# Fitting an antibody to a Streptomyces SH3b domain

How does an antibody grip a surface that mixes greasy side chains, a negative charge and exposed backbone? The target, an SH3b domain-containing protein from an unclassified Streptomyces, poses this problem, since each feature calls for different chemistry. All structures and outcomes here are computed predictions, with no experiment to confirm them.

Target sequence: MALTALTLMPLGGLAASAQAATPSQPAASVQPAAQPSWCGWKPGNNSHDPGQISYSYVNVRTGQGTQCNIVGGASSGQLVTVRCYTYNGAGEMWYYVDAGVTGWVIANSVYAAWTPVQC

Starting antibody Fv: VH: QVQLVQSGAEVKKPGASVKVSCKASGYTFTNYLIHWVRQAPGQGLEWMGNIFPYDGDTNYAEKFKNRVTMTRDTSISTAYMELSRLRSDDTAVYYCARQDFRPELNYWGQGTLVTVSS VL: DIVMTQSPLSLPVTPGEPASISCRSSQNLLDGLGNTRLEWYLQKPGQSPQLLIYKVSNRASGVPDRFSGSGSGTDFTLKISRVEAEDVGVYYCFQTYRPPATFGQGTKVEIK

Modelled complex:
Amino acid sequence: MALTALTLMPLGGLAASAQAATPSQPAASVQPAAQPSWCGWKPGNNSHDPGQISYSYVNVRTGQGTQCNIVGGASSGQLVTVRCYTYNGAGEMWYYVDAGVTGWVIANSVYAAWTPVQC
Amino acid sequence: QVQLVQSGAEVKKPGASVKVSCKASGYTFTNYLIHWVRQAPGQGLEWMGNIFPYDGDTNYAEKFKNRVTMTRDTSISTAYMELSRLRSDDTAVYYCARQDFRPELNYWGQGTLVTVSS
Amino acid sequence: DIVMTQSPLSLPVTPGEPASISCRSSQNLLDGLGNTRLEWYLQKPGQSPQLLIYKVSNRASGVPDRFSGSGSGTDFTLKISRVEAEDVGVYYCFQTYRPPATFGQGTKVEIK
Repeated sequence: MALTALTLMPLGGLAASAQAATPSQPAASVQPAAQPSWCGWKPGNNSHDPGQISYSYVNVRTGQGTQCNIVGGASSGQLVTVRCYTYNGAGEMWYYVDAGVTGWVIANSVYAAWTPVQC
Repeated sequence: QVQLVQSGAEVKKPGASVKVSCKASGYTFTNYLIHWVRQAPGQGLEWMGNIFPYDGDTNYAEKFKNRVTMTRDTSISTAYMELSRLRSDDTAVYYCARQDFRPELNYWGQGTLVTVSS
Repeated sequence: DIVMTQSPLSLPVTPGEPASISCRSSQNLLDGLGNTRLEWYLQKPGQSPQLLIYKVSNRASGVPDRFSGSGSGTDFTLKISRVEAEDVGVYYCFQTYRPPATFGQGTKVEIK
């Protein structure tokens, strides 16, 4: 299994192992990570249901899967607007939310006031 | 402890409006929905609508949609339900109830009797 | 709108005997996370309603274990294993699946 970008200077067992990434490209050449083409869906069938984040932290992503880029995050107790739900190809339910940034979170991370409409 | 204390009984004539208040204490008012439920004498519970005090967003039952307005004042932790163009069949006890995000109405106000008669 | 239909609407019972109340919803109340958004409330004479059961079968805090809820999909049941005098009142099922939320008509339980 490939070790992630955190392997540049790994120190086994240390909680404070910080590795300075060696930039190979200056800031002028920042490129977004490749993601599947189905990421970036912005559904039109929405509602505005109140919700509250149940996880200590959840990533907000560009699409309904962990393959999609992260655009923000939300913390436990944070109030969000739940706009709709969908199932991804793996059968996992995801919510499209406003959480400071608009994007997708795993549905289990949200206490929703209502069952959301389907996207 | 969580409390919802409602305004006192009202007597109104047909065609008037009534505004019932629900003052919340013992919790962060903006974080929980407030529902309004009424009960005519000898009748069942009837859901009228709700409000999310954080942003003021509302849902109304279709029966009341053109006559009801639900509002809140977050500075005094108070929700309001206003029903206009009253008729005699609006005579009822009106309740507010708090819902957390684990959708249950676990705290209720004491009720407000509104009587509509000529 | 989701219609909630209770039966019976009136239920006289003898103290110490069981009681059973049915509630049927006009559509499935199961969400995609495995929660069924069905609750039961009791309104005792002269009181505000109080929560008894949430998510079909979970007793609210302080509710005696003689109360139990069951069901799935569109058909739900509240049971009282041994009715006591303090159980008189009107029982309502309630859904929060989608707005508008709706109550059943109520079932009046009274002791003979």

H: and L: mark the antibody's heavy and light chains, each numbered sequentially, and unprefixed residues belong to the target. The site includes strand residues Asp49 to Gln52, Leu79 and Tyr111, and a loop carrying Trp114 and Thr115. Each mutant is built on and compared with the best design so far, initially the starting antibody.

## Proline in place of H:Asp57, glycine in place of L:Pro99

The predicted effect on binding is strongly unfavorable. H:Asp57, in CDR-H2, only grazes His48, while L:Pro99, in CDR-L3, rests against Trp114. The mutant has no reliable placement on the target. Stiffening one loop and loosening another may distort both, and glycine also offers tryptophan no side chain.

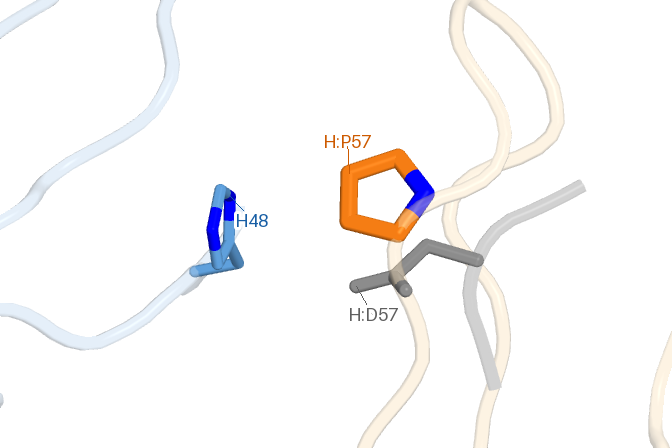
Proline in place of H:Asp57 near His48, with the old side chain gray, the new one orange and target residues blue. Here and below, any dashes link polar atoms that lie close in one sampled model; the text counts only contacts that most of the models share.

## Isoleucine in place of H:Leu33, phenylalanine in place of H:Tyr54

This mutant is dropped, with weaker predicted binding. Position H:33, in CDR-H1, still meets Pro50, and H:54, in CDR-H2, still meets Leu79, as suits nonpolar side chains. Elsewhere, L:Arg37 stops packing against Thr115, suggesting that even conservative changes can shift the fit.

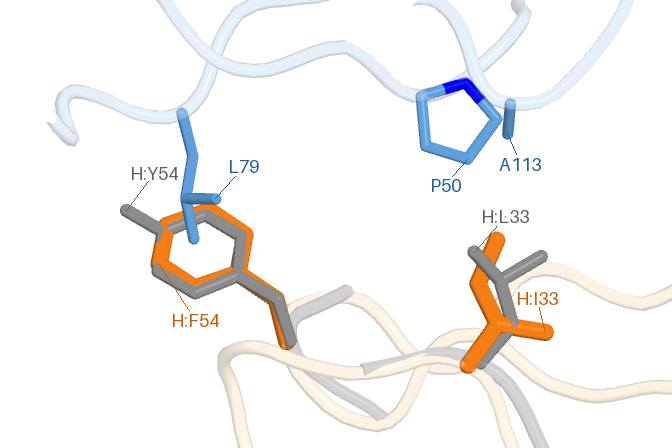
Isoleucine in place of H:Leu33 and phenylalanine in place of H:Tyr54, with Pro50, Leu79 and Ala113.

## Isoleucine in place of H:Leu33, serine in place of L:Asp31

Modelled binding suffers badly from this pair. The original residues touch Pro50 and, from CDR-L1, Thr115, but the new complex is too uncertain to interpret. The same isoleucine kept its contact in the previous mutant, casting suspicion on the shorter, uncharged serine or on the combination.

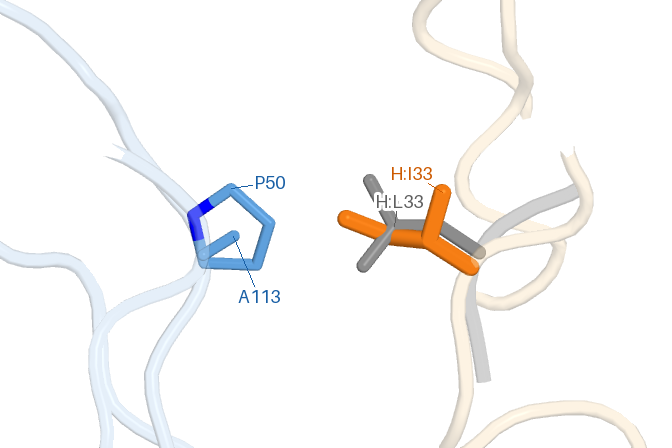
Isoleucine in place of H:Leu33, with Pro50 and Ala113.

## Leucine in place of H:Tyr54, lysine in place of H:Arg102

Predicted affinity turns out much lower. The tyrosine lies against Leu79, and the arginine, in CDR-H3, stacks and hydrogen-bonds with Tyr111. Neither replacement keeps a stable contact, although H:Asn31 now reaches Leu79. Leucine probably lacks the ring's reach, while lysine preserves charge but lacks arginine's flat guanidinium group.

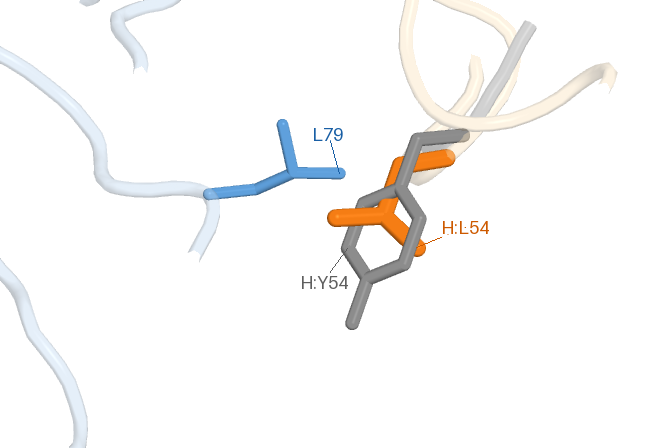
Leucine in place of H:Tyr54, with Leu79.

## Serine in place of H:Phe101, valine in place of L:Tyr97

In short, expect far worse binding. H:Phe101, in CDR-H3, covers Pro50, Gly51, Gln52, Leu79, Tyr111 and Ala113. L:Tyr97, in CDR-L3, leans on Thr115 and hydrogen-bonds to it through its own backbone. No dependable binding mode emerges. Serine likely leaves the broad patch uncovered, and branched valine may disturb the backbone pairing.

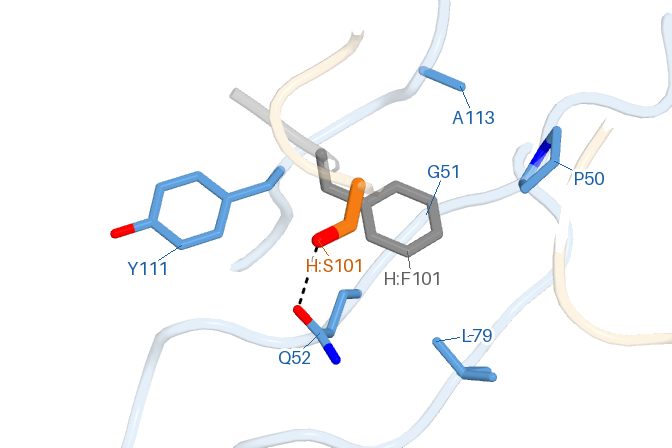
Serine in place of H:Phe101, with Pro50, Gly51, Gln52, Leu79, Tyr111 and Ala113.

## Lysine in place of H:Arg102, tyrosine in place of L:Arg37

The computed effect on binding is unfavorable. Lysine again loses Tyr111. L:Arg37, in CDR-L1, hydrogen-bonds to Thr115 and the backbone of Ala112 to Trp114, whereas tyrosine merely brushes Ala112 and Thr115. A hydroxyl probably cannot replace arginine's fan of donors. L:Asp31 and L:Arg98 also lose their hold on Thr115, and the L:Arg98 salt bridge to Asp49 breaks.

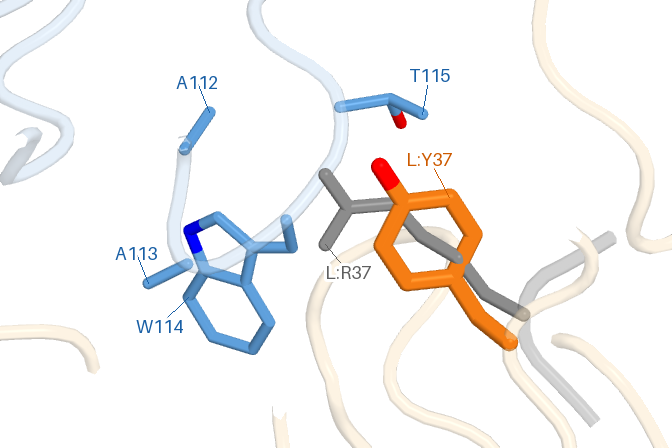
Tyrosine in place of L:Arg37, with Ala112, Ala113, Trp114 and Thr115.

## Asparagine in place of L:Leu33, arginine in place of L:Pro99

This mutant is set aside, as it is predicted to bind worse. Asparagine, in CDR-L1, trades leucine's packing against Met93, Ala107 and Asn108 for a hydrogen bond to the Val110 backbone. Arginine retains Trp114 and adds a salt bridge to Asp49. However, H:Phe52 and H:Tyr54 leave Leu79, and H:Phe101 leaves Tyr111. The polar gains apparently fail to repay the lost packing.

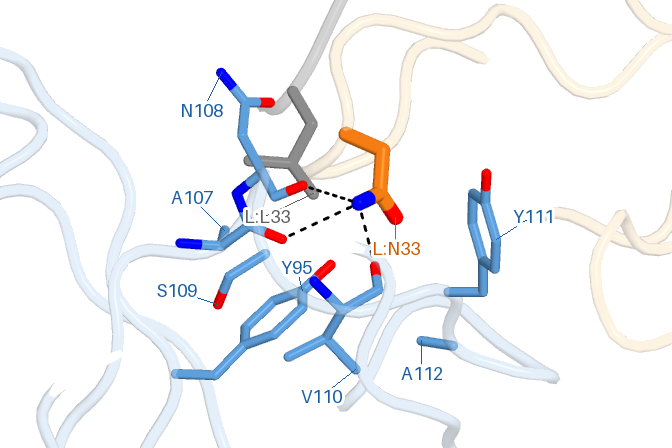
Asparagine in place of L:Leu33 near Ala107, Asn108 and Val110, with the old binder laid onto the new pose.

## Asparagine in place of H:Asp100, aspartate in place of H:Leu105

These changes greatly weaken modelled binding. Neither original CDR-H3 residue consistently touches the target, yet the mutant cannot be placed with confidence. Direct contacts do not explain this, though an altered loop shape might.

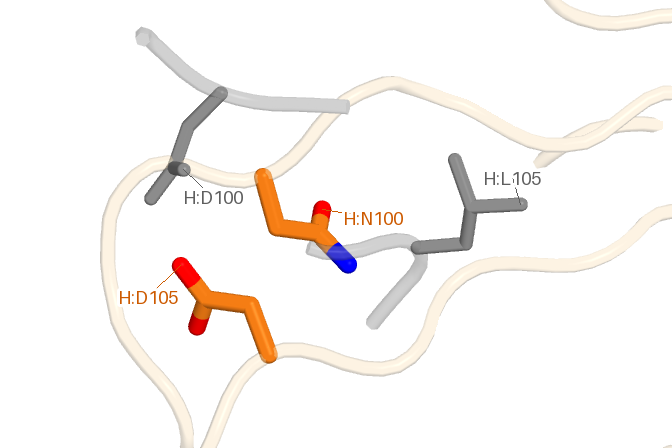
Asparagine in place of H:Asp100 and aspartate in place of H:Leu105, laid onto the earlier pose, with no target residue close enough to draw.

## Valine in place of L:Leu33, methionine in place of L:Arg98

Computed affinity falls steeply, and the binding geometry becomes uncertain. Valine may be too short to span Met93, Ala107 and Asn108 as leucine does. Methionine, in CDR-L3, can supply neither arginine's salt bridge to Asp49 nor its hydrogen bond to the Thr115 backbone. Either loss could be responsible.

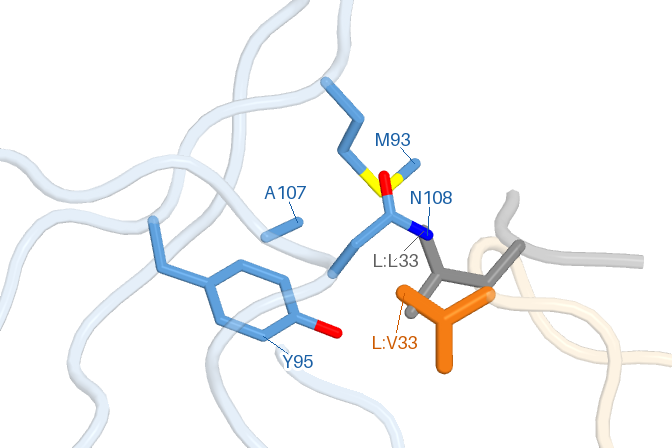
Valine in place of L:Leu33, with Met93, Tyr95, Ala107 and Asn108.

## Leucine in place of H:Phe101, aspartate in place of L:Pro99

The brief verdict is much poorer predicted binding, with no trustworthy complex. Leucine stays hydrophobic but offers less surface to the patch around Pro50 and Leu79. Aspartate replaces a ring against Trp114 with a negative charge that Asp49 might repel.

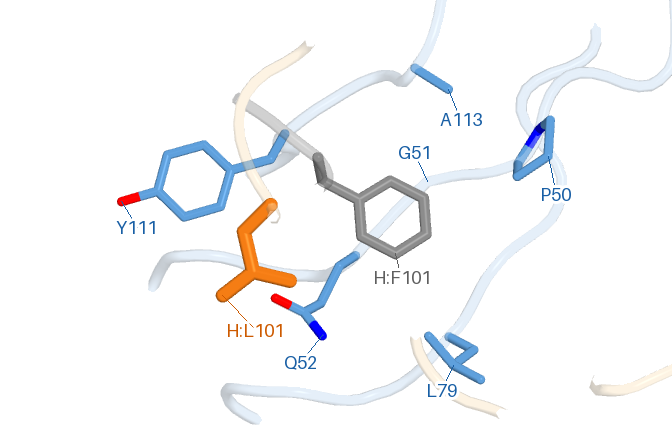
Leucine in place of H:Phe101, laid onto the earlier pose, near Pro50, Leu79 and Tyr111.

## Arginine in place of H:Gln99, glutamate in place of H:Leu105

The predicted effect on binding is favorable, and this mutant becomes the best design so far. The glutamine only skims Ala113, the leucine has no lasting target contact, and neither replacement has one. Elsewhere, H:Asp57 gains a hydrogen bond to His48.

The benefit seems indirect: the opposite charges might steady CDR-H3, though the contacts do not establish this. Because aspartate at H:105 appeared in a much poorer mutant, side-chain length or the accompanying change probably matters.

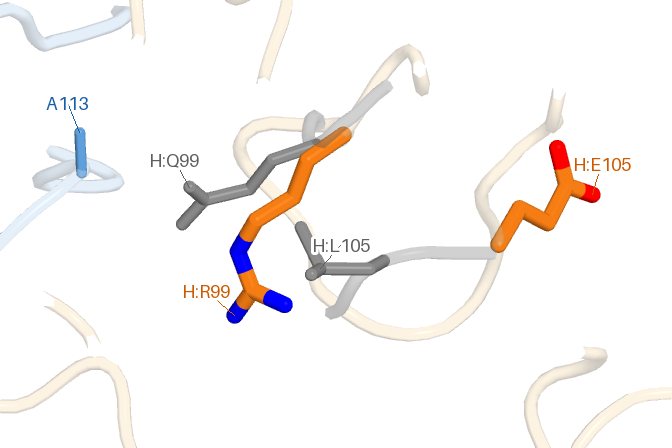
Arginine in place of H:Gln99 and glutamate in place of H:Leu105, with Ala113.

## Lysine in place of L:Asp31, methionine in place of L:Pro99

This mutant is discarded for far weaker predicted binding. The original residues touch Thr115 and Trp114, but their replacements yield no credible complex. Lysine brings positive charge into the loop carrying L:Arg37, and methionine gives up proline's backbone restraint. Either could unsettle the fit.

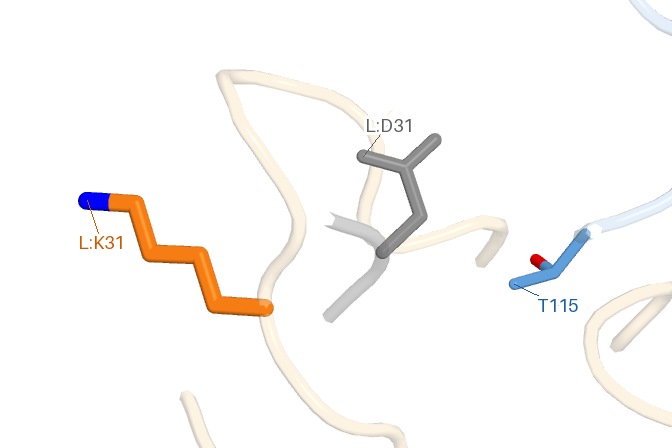
Lysine in place of L:Asp31, laid onto the earlier pose, with Thr115.

## Methionine in place of H:Phe101, histidine in place of L:Arg37

Modelled binding is severely harmed, leaving the antibody's position unresolved. Flexible methionine lacks the flat face that phenylalanine presents to Pro50 and its neighbors. Histidine is shorter than arginine and mostly neutral, so it probably cannot reproduce the hydrogen bonds to Thr115 and the Ala112 and Ala113 backbone.

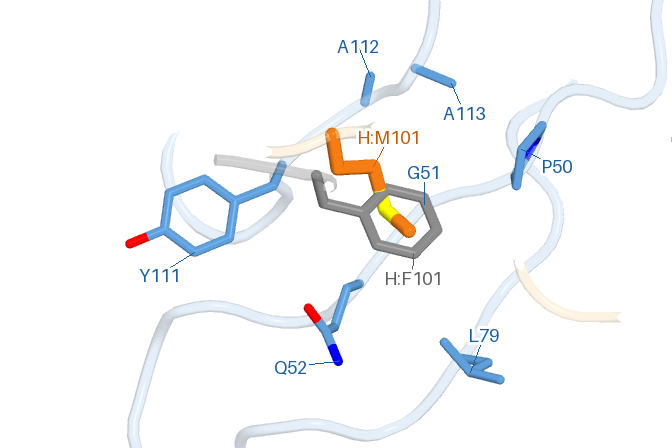
Methionine in place of H:Phe101, near Pro50, Gln52, Leu79 and Tyr111.

## Tryptophan in place of H:Phe101, methionine in place of L:Arg98

Predicted affinity comes out far lower, without a convincing binding mode. Tryptophan remains aromatic but may crowd phenylalanine's patch. Methionine replaces an arginine that now touches Val117 as well as bonding to Asp49 and Thr115. That methionine also appeared in an earlier steep decline, so tryptophan cannot be singled out.

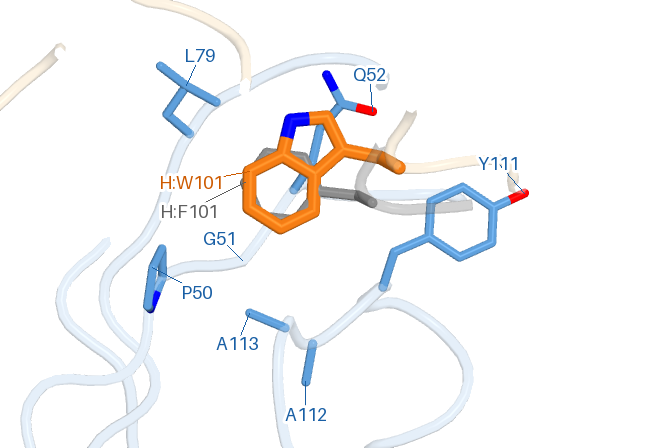
Tryptophan in place of H:Phe101, near Pro50, Gln52, Leu79 and Tyr111.

## Aspartate in place of H:Glu104, tyrosine in place of L:Thr96

In short, expect better binding, so both changes are kept. Neither acid at H:104, in CDR-H3, steadily contacts the target. Tyrosine, in CDR-L3, lies against Trp114 as threonine did, but offers a broader, aromatic surface. H:Leu33 also gains packing against Ala113, and L:Arg98 against Thr115. A snugger fit around this loop is plausible, though neither change is tested alone.

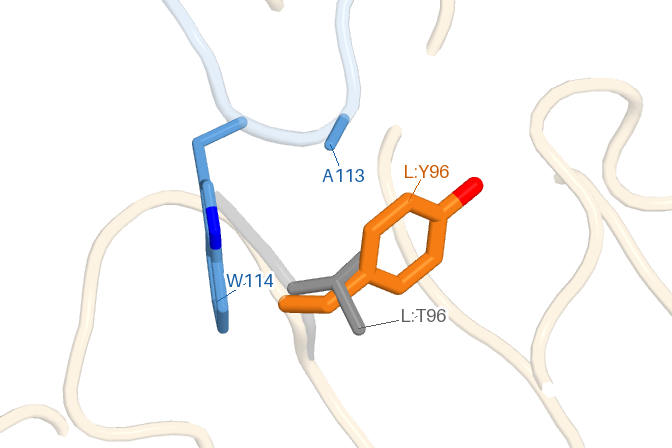
Tyrosine in place of L:Thr96, with Ala113 and Trp114.

## The resulting design

The best design overall carries H:Arg99, H:Asp104, H:Glu105 and L:Tyr96. It is predicted to bind far better than the starting antibody, with a confidently modelled interface.

Its sequence: VH: QVQLVQSGAEVKKPGASVKVSCKASGYTFTNYLIHWVRQAPGQGLEWMGNIFPYDGDTNYAEKFKNRVTMTRDTSISTAYMELSRLRSDDTAVYYCARRDFRPDENYWGQGTLVTVSS VL: DIVMTQSPLSLPVTPGEPASISCRSSQNLLDGLGNTRLEWYLQKPGQSPQLLIYKVSNRASGVPDRFSGSGSGTDFTLKISRVEAEDVGVYYCFQYYRPPATFGQGTKVEIK

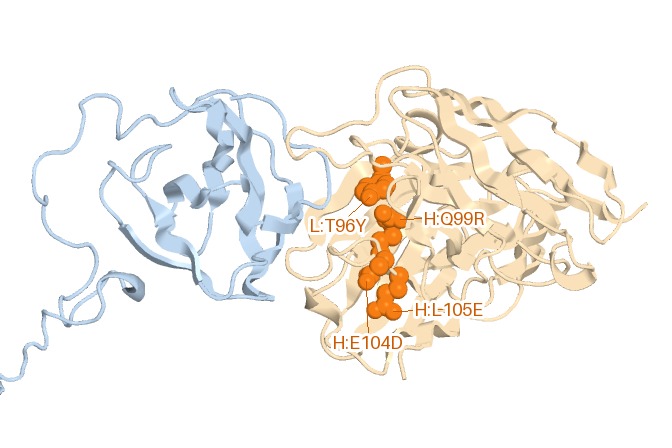
The whole final complex, with the target pale blue, the binder pale orange and changed side chains as orange spheres.

## What this target wants from a binder

The predictions favor surrounding Trp114 with rings and small nonpolar groups: H:His35, framework H:Trp47, L:Tyr96, L:Pro99 and L:Ala101. They favor arginine at L:37 for the Ala112 and Ala113 backbone, and at L:98 for Asp49. Both also bond to Thr115, supported by L:Asp31 packing and the L:Tyr97 backbone.

Around Pro50 and Leu79, the preferred surface is hydrophobic and largely aromatic, formed by H:Leu33, H:Phe52, H:Tyr54 and H:Phe101. H:Arg102 suits Tyr111, and L:Leu33 suits the Met93 patch.

Because all changes come in pairs, individual preferences remain inferences. Still, the predictions argue against replacing H:Phe101, L:Pro99 or the contacting arginines, and against trading packing for polar bonds. They favor preserving those contacts while enlarging the surface beside Trp114 and tuning CDR-H3 residues that make little or no target contact.